Mutating a nanobody against a bacterial OmpR/PhoB-type domain-containing protein

The target is a bacterial OmpR/PhoB-type domain-containing protein.

Target sequence: MLEISLHRPDRIIFEGKEVKVTTIGFSLLYLLAQHRGQVVSYKDILKKLWKDEDVAIYTQINYHICRIRKDISKAINNKSRYVKKIRIIFKTVPGRGLMLDIKEKELETNF

Starting nanobody, numbered sequentially along the chain: QVQLVESGGGLVQPGRSLRLSCAASGYTGSILVMAWYRQAPGKQRELVASIYLGGWTLYADSVKGRFTISRDNGKNTVYLQMNSLKPEDTAVYYCNVDFGDYWGQGTQVTVSS

A model of the two together, with the target as the first chain:
């Protein structure tokens, strides 16, 4: 169960645990949640968040998703049974973009 | 030091409109996201709308279709056009930058017949 609330944009809830996230991390997760189960291209991510005034590149976007996975893993005490699940849900699709690969019943967005 | 100054609140009748504005000063560099929150008496502060540097907007379900957020990146100023106001919109409205912990005094919006 993943919960993302616009009312608390400094954190998410994963498997009942609060996970603090950065402003970019939350923004990325919320964008991916709007397209649950679909790849959001690197180009679309860059355009929506940063426009021409930001020098973000594909490696910076991949850094942010990796940071999200690490922060979640740390919040659940680095339990090995979740490592594979985290990478499957918070998915990098090489050369294409990112996807929140989670079933609708396992995702709750507030607003 | 960052300062946020909200303005444009007031007392209006249901169905009327108000436009809020907020100027952010003392900020160095680009602001990724600017947002409006509101807090009604006895309730927790809630997000109303946000707008990203790239123009992507997010709205709470309760205001979608009635409120429009916009920003002037050259002035670091965010606006909230509030149409079809309802008594349930009564609150102190606060702007926020980069989902940070700093809050100004806010601007009171009261919708009452």
């Amino acid at each position: 169960m993943l919960e993302i609330s616009l009312h608390r944009p400094d954190r998410i809830i994963f498997e009942g645990k609060e996970v603090k996230v950065t402003t970019i991390g939350f923004s990325l997760l919320y964008l991916l949640a709007q397209h649950r189960g679909q790849v959001v291209s690197y180009k679309d991510i860059l355009k929506k968040l940063w426009k021409d005034e930001d020098v973000a590149i594909y490696t910076q976007i991949n850094y942010h998703i990796c940071r999200i996975r690490k922060d979640i893993s740390k919040a659940i005490n680095n339990k090995s049974r979740y490592v594979k699940k985290i990478r499957i849900i918070f998915k990098t699709v090489p050369g294409r973009g990112l996807m929140l690969d989670i079933k609708e019943k396992e995702l709750e967005t507030n607003f | 030091q960052v300062q946020l100054v909200e303005s444009g609140g007031g007392l209006v009748q249901p169905g009327r409109s108000l436009r809020l504005s907020c100027a952010a000063s003392g900020y160095t560099g680009s602001i990724l996201v600017m947002a409006w929150y509101r807090q009604a008496p006895g309730k927790q502060r809630e997000l109303v709308a946000s707008i990203y540097l790239g123009g992507w907007t997010l709205y709470a379900d309760s205001v979608k279709g009635r409120f429009t957020i916009s920003r002037d990146n050259g002035k670091n100023t965010v606006y909230l056009q509030m149409n079809s106001l309802k008594p349930e919109d009564t609150a102190v409205y606060y702007c926020n930058v980069d989902f940070g912990d700093y809050w100004g005094q806010g601007t009171q919006v009261t919708v009452s017949s």

Nothing here is measured in a laboratory: the structures are predicted, and each effect is judged from the computed interface.

Phe99→Gly, in the nanobody's CDR3, underperforms the starting design in silico by a wide margin. The phenylalanine packs against target Pro9 and Thr23, and without it no reliable complex is predicted. Glycine removes the ring and loosens the backbone, either of which could be costly. The starting design remains the current lead.

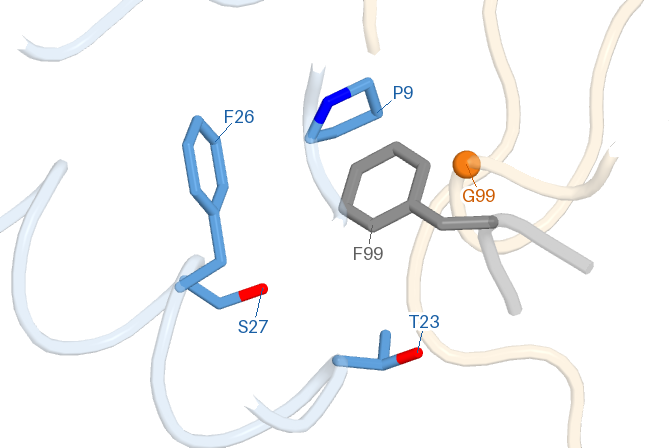
Phe99→Gly near target Pro9, Thr23, Phe26 and Ser27, with the old side chain in gray, the new in orange and target residues in blue. Throughout, dashed lines are the polar contacts of just the one model drawn; a bond that most other predictions lack is treated as absent in the text.

Leu32→Phe, in CDR1, outperforms the current lead in silico. Leucine lies against target Ile24, Leu49 and Trp50. Phenylalanine keeps those contacts and also reaches Thr23 and Ser27, so the broader ring seems to fill this largely nonpolar patch more completely. This mutant becomes the current lead.

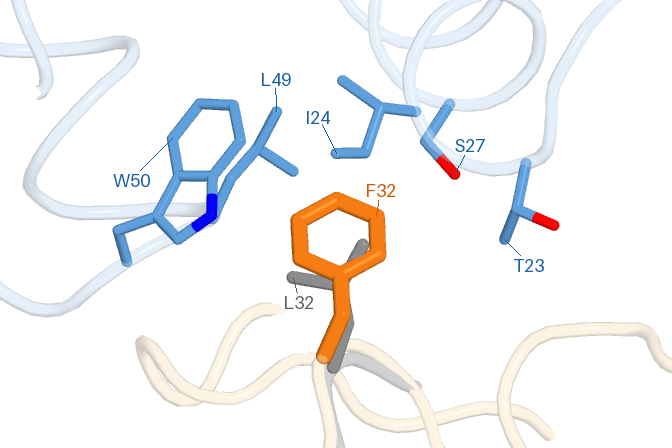
Leu32→Phe with target Thr23, Ile24, Ser27, Leu49 and Trp50.

With Leu53→Lys in CDR2, the mutant outperforms the current lead in silico. Leucine packs on target Trp50, whereas lysine only grazes Leu49, Trp50 and Lys51. In the nanobody framework, Leu47 loses a backbone hydrogen bond to target His7, and Asp61 leaves target Phe111. These contacts do not explain the gain, but Lys53 joins Phe32 in the current lead.

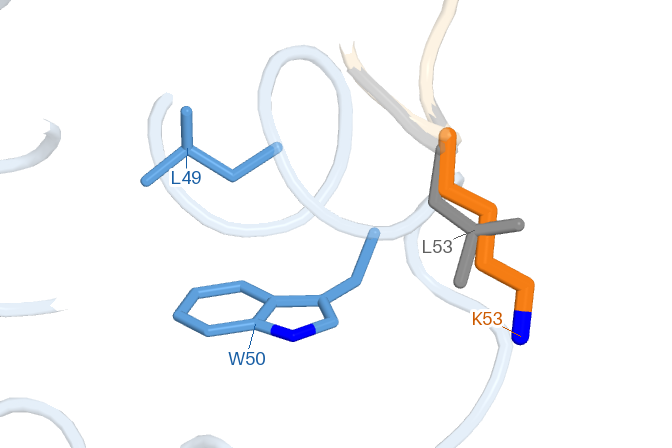
Leu53→Lys beside target Leu49 and Trp50.

Phe32→Tyr markedly underperforms in silico, and the current lead keeps phenylalanine. Tyrosine preserves most of the ring's packing but loses target Ser27. Nanobody Leu47 regains its bond to His7, while nanobody Gly54 loses a backbone hydrogen bond with target Leu49. The added hydroxyl may fit poorly here and nudge the neighboring CDR2 out of position.

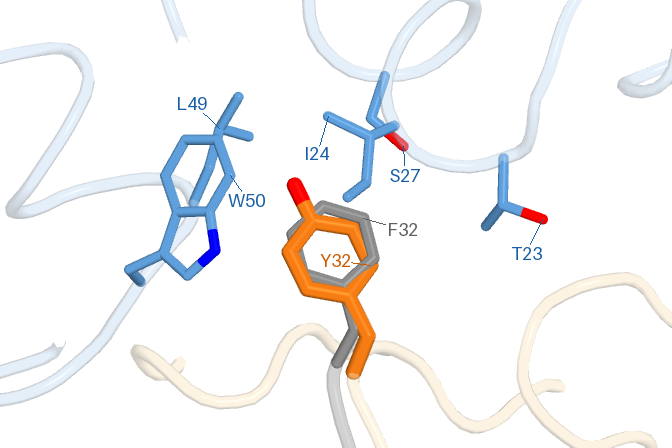
Phe32→Tyr with target Thr23, Ile24, Ser27, Leu49 and Trp50.

Gly55→Ser, in CDR2, yields a mutant that outperforms the current lead in silico. Glycine hardly meets target Lys48. Serine forms backbone-to-backbone hydrogen bonds with target Lys47 and Lys48, and its side chain also bonds to the Lys47 backbone. Nanobody Trp56 gains a backbone bond with Lys48, and Phe99 replaces Leu58 against target Leu6. The small hydroxyl plausibly helps fasten the loop to this stretch of target helix. Ser55 is carried forward.

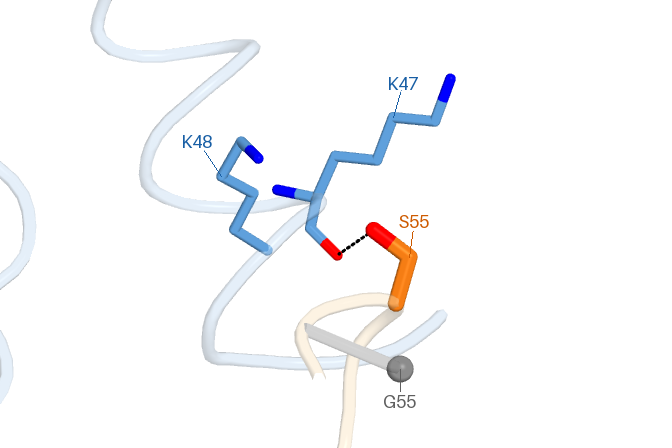
Gly55→Ser beside target Lys47 and Lys48.

Tyr52→Arg, also in CDR2, underperforms severely in silico and is discarded. Tyrosine hydrogen-bonds to target Ser27 and packs against both Ser27 and Leu49. With arginine, the nanobody cannot be placed with confidence. A flexible, charged chain is probably a poor substitute for a rigid ring holding a hydroxyl in place.

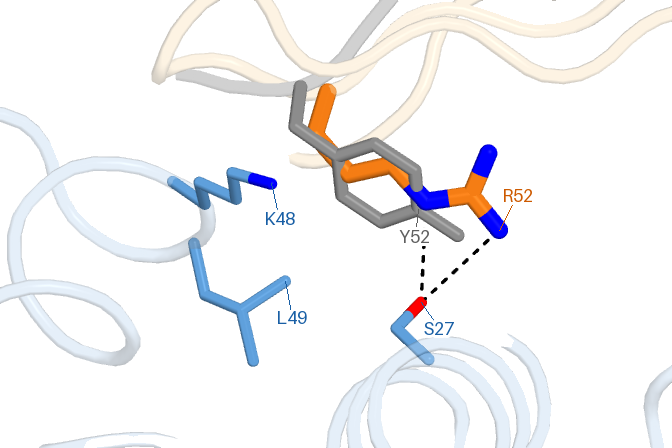
Tyr52→Arg near target Ser27, Lys48 and Leu49.

The CDR1 mutant Val33→Phe underperforms the current lead in silico by a large margin. Valine just brushes target Thr23, and phenylalanine finds no consistent partner. Nanobody Trp56 picks up target Gln34 and Phe99 picks up Phe26, which suggests that the added bulk shifts the fit, though the contacts leave the size of the loss unexplained. Valine stays.

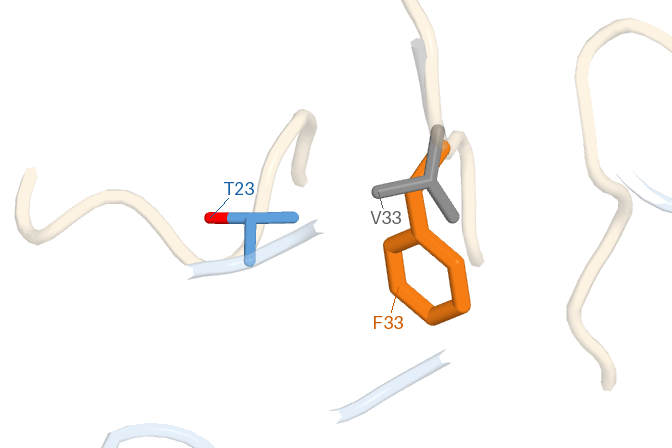
Val33→Phe beside target Thr23.

Lys53→Gln underperforms in silico, so lysine is retained. In the current lead, which now includes Ser55, nanobody Lys53 forms a salt bridge with target Glu53. Neutral glutamine gives that up, instead packing on Trp50 and making a backbone hydrogen bond with Leu49, while nanobody Phe99 loses target Leu6. Positive charge appears useful here, although lysine outperformed leucine before any salt bridge was evident.

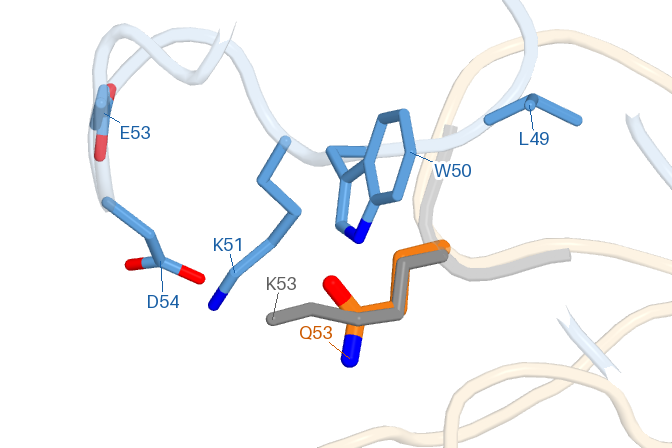
Lys53→Gln with target Leu49, Trp50, Lys51, Glu53 and Asp54.

Trp56→Asn, in CDR2, heavily underperforms the current lead in silico. Tryptophan spreads across target Tyr30, Leu31, Lys48 and Leu49, and its backbone bonds with Lys48. The asparagine mutant has no dependable predicted pose, probably because a small polar amide cannot cover this broad, mostly nonpolar surface. Tryptophan is kept.

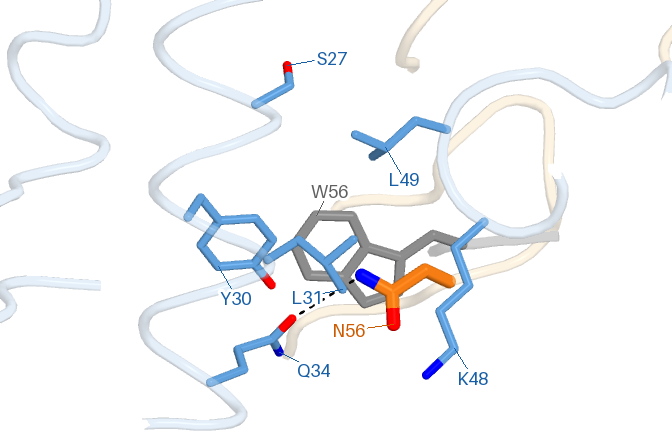
Trp56→Asn with target Ser27, Tyr30, Leu31, Gln34, Lys48 and Leu49.

For Phe32→Ile, the result is a mutant that greatly underperforms in silico and is set aside. Of the ring's target partners, isoleucine keeps only Ile24. Nanobody Leu58 returns to target Leu6, but Gly54 and Ser55 lose their hydrogen bonds to target Leu49 and Lys47. Leucine reached more of this patch, so shape seems to matter as well as hydrophobicity: isoleucine branches close to the backbone.

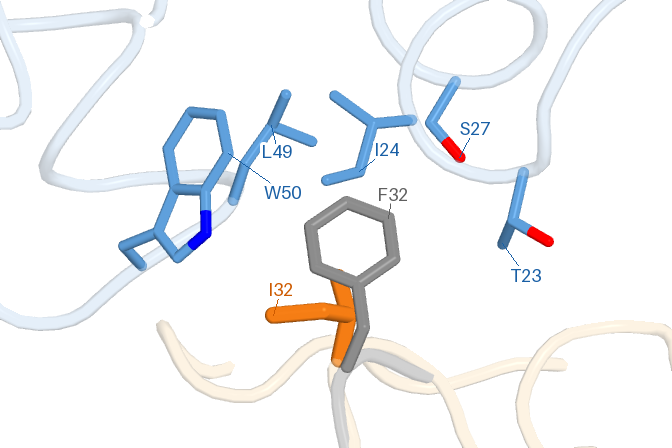
Phe32→Ile with target Thr23, Ile24, Ser27, Leu49 and Trp50.

Gly54→Asp, in CDR2, underperforms sharply in silico, leaving the current lead unchanged. Glycine makes a backbone-to-backbone hydrogen bond with target Leu49, and the aspartate mutant yields no trustworthy complex. Such a close approach may leave no room for a side chain, or the loop may need a bend that glycine adopts most easily.

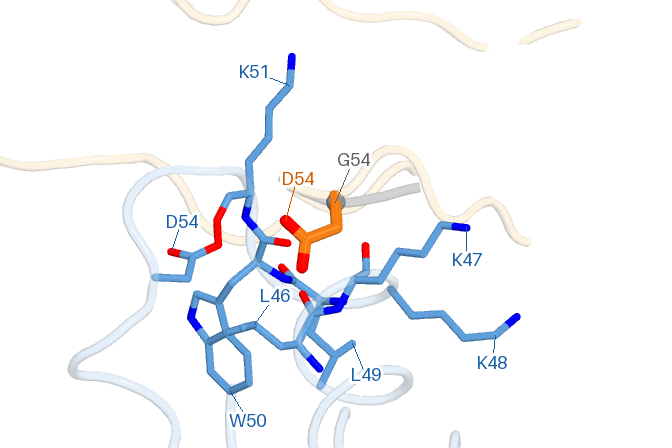
Gly54→Asp laid onto the earlier design's pose, with target Leu46, Lys47, Lys48, Leu49, Trp50, Lys51 and Asp54.

Ser55→Asn underperforms the current lead in silico. Serine's hydrogen bonds with target Lys47 and Lys48 give way to a faint contact with Lys48. The backbone bond to Lys48 passes from nanobody Trp56 to Gly54, and Trp56 gains target Gln34. Asparagine can also donate hydrogen bonds, but it appears too large for this geometry. Serine remains.

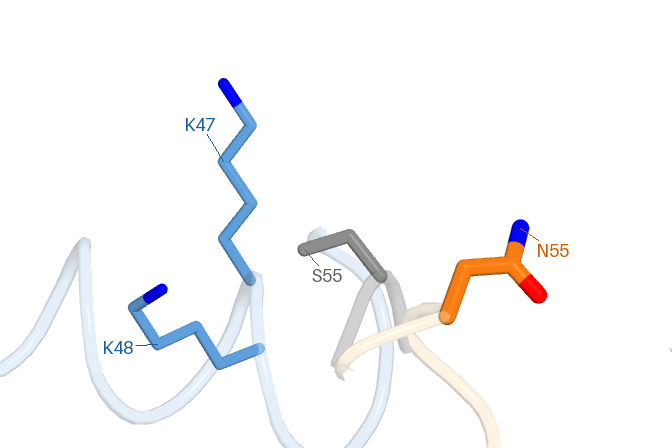
Ser55→Asn beside target Lys47 and Lys48.

Asp98→Ser, in CDR3, performs about as well as the current lead in silico. Both residues hydrogen-bond to target Thr23 through their own backbone, which probably explains why losing the negative charge matters so little. With no gain, the current lead keeps aspartate.

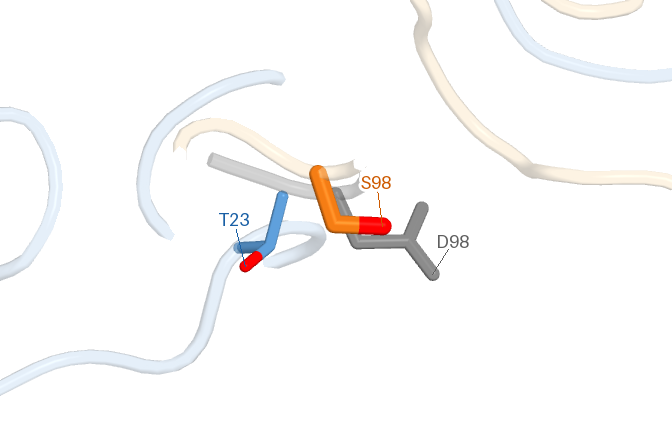
Asp98→Ser beside target Thr23.

The Phe32→His mutant underperforms substantially in silico and is dropped. Histidine still packs on target Ile24 and Leu49 but loses Thr23, Ser27 and Trp50. As with isoleucine, the bonds from nanobody Gly54 to target Leu49 and from Ser55 to Lys47 disappear. A smaller, more polar ring seems unable to fill the patch and support CDR2.

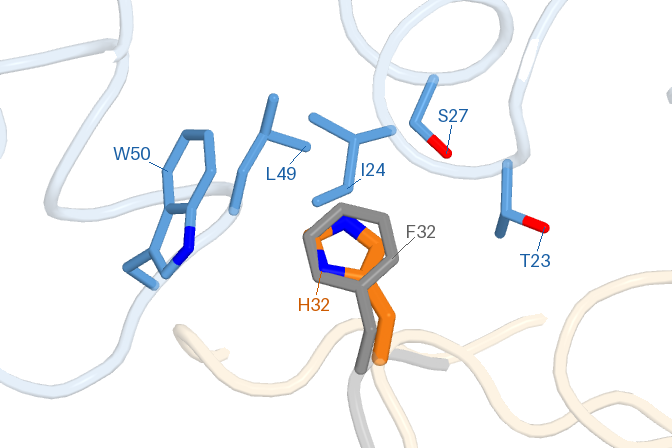
Phe32→His with target Thr23, Ile24, Ser27, Leu49 and Trp50.

Leu58→Glu, in CDR2, underperforms the current lead in silico by a wide margin. Leucine rests on target Tyr30, which glutamate scarcely reaches. Nanobody Phe32 also loses target Thr23, while Phe99 gains Phe26. A carboxylate prefers water to an aromatic surface, so the loss of nonpolar packing is a likely cause. Leucine is retained.

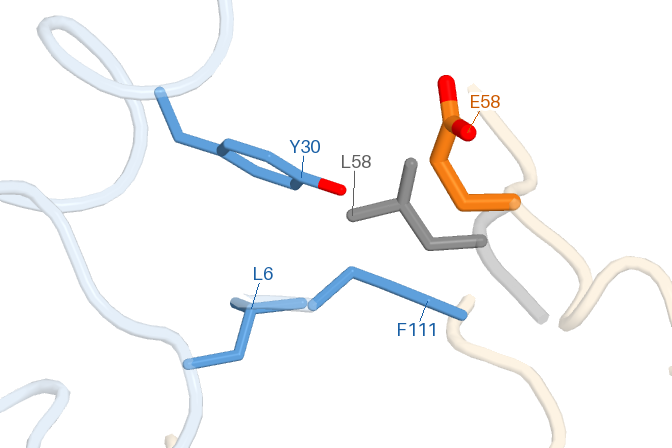
Leu58→Glu near target Leu6, Tyr30 and Phe111.

Tyr52→Ser strongly underperforms in silico and is not adopted. Tyrosine bonds to target Ser27 and packs on Ser27 and Leu49, whereas serine leaves the predicted placement uncertain. Serine still offers a hydroxyl, but presumably lacks the length to deliver it and the surface to cover Leu49.

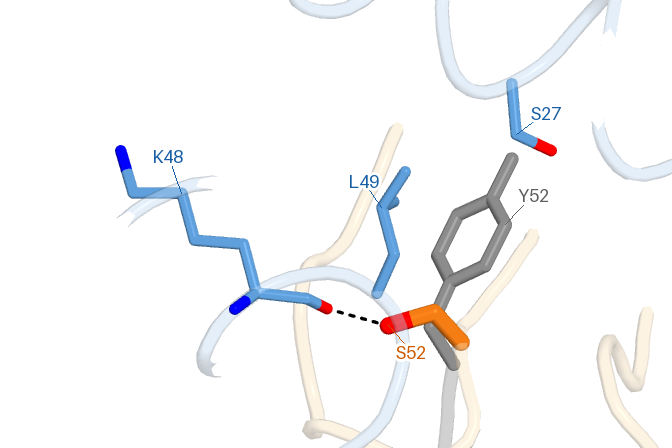
Tyr52→Ser near target Ser27, Lys48 and Leu49.

With Tyr52→Phe, the mutant underperforms markedly in silico, so tyrosine stays. The ring still packs on target Ser27 and Leu49, but the hydrogen bond to Ser27 is gone. Nanobody Ser55 also loses its side-chain bond to target Lys47, and Leu58 replaces Phe99 against target Leu6. Only the hydroxyl has been removed, so together with the serine and arginine mutants, this suggests the site needs both ring and hydroxyl.

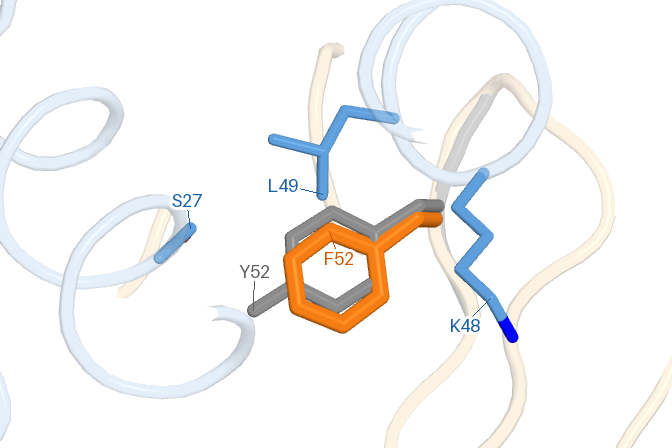
Tyr52→Phe near target Ser27, Lys48 and Leu49.

Phe32→Pro underperforms the current lead severely in silico and is discarded. Phenylalanine spans target Thr23, Ile24, Ser27, Leu49 and Trp50, while the proline mutant gives no credible pose. Proline offers much less surface and restricts the backbone, so it may both empty the patch and distort CDR1.

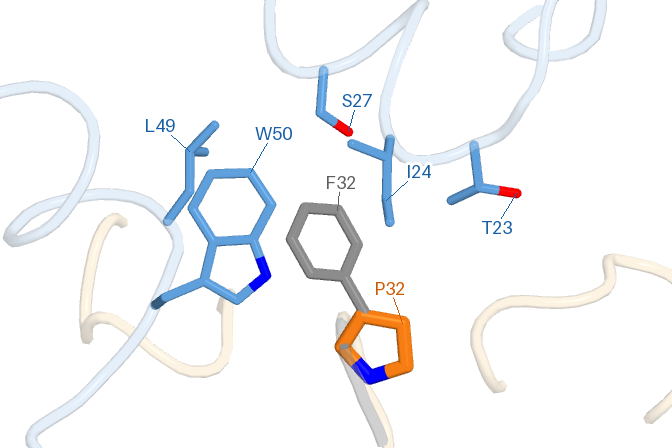
Phe32→Pro laid onto the earlier design's pose, with target Thr23, Ile24, Ser27, Leu49 and Trp50.

The best design overall carries Leu32→Phe, Leu53→Lys and Gly55→Ser. It far outperforms the starting nanobody in silico, and its interface is predicted with confidence.

Final nanobody: QVQLVESGGGLVQPGRSLRLSCAASGYTGSIFVMAWYRQAPGKQRELVASIYKGSWTLYADSVKGRFTISRDNGKNTVYLQMNSLKPEDTAVYYCNVDFGDYWGQGTQVTVSS

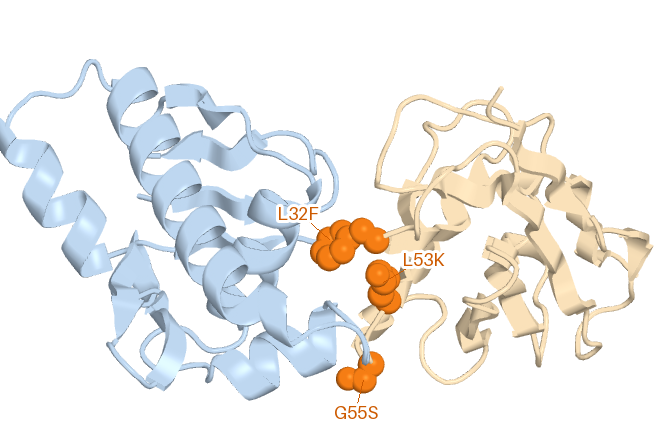
The whole final complex, with the target in pale blue, the nanobody in pale orange and side chains that differ from the start as orange spheres.

Against this target, the predictions favor well-fitted aromatic side chains around its helices. Nanobody position 32 does best with phenylalanine over target Thr23, Ile24, Ser27, Leu49 and Trp50. Position 52 calls for tyrosine, with its ring on target Leu49 and its hydroxyl bonded to Ser27. Nanobody Trp56 covers target Tyr30, Leu31, Lys48 and Leu49, while nonpolar Leu58 adds to the packing on Tyr30 and Phe99 lies against target Leu6, Pro9 and Thr23.

They also favor a CDR2 that hugs the backbone of target Lys47 to Leu49, with glycine at nanobody position 54, serine at 55 and a lysine at 53 within reach of target Glu53. Nanobody position 98 contacts the target through its backbone and accepts aspartate or serine. Framework Leu47 and Ala60 touch target Phe111, and Leu47 also touches Leu6, but their importance is untested.

The predictions argue against shrinking the aromatic anchors, putting charge at nanobody positions 52, 54 or 58, and enlarging positions 33 or 55. Even close chemical relatives can fail: a hydroxyl added to the ring at position 32 and one removed at position 52 both carry a large computed cost.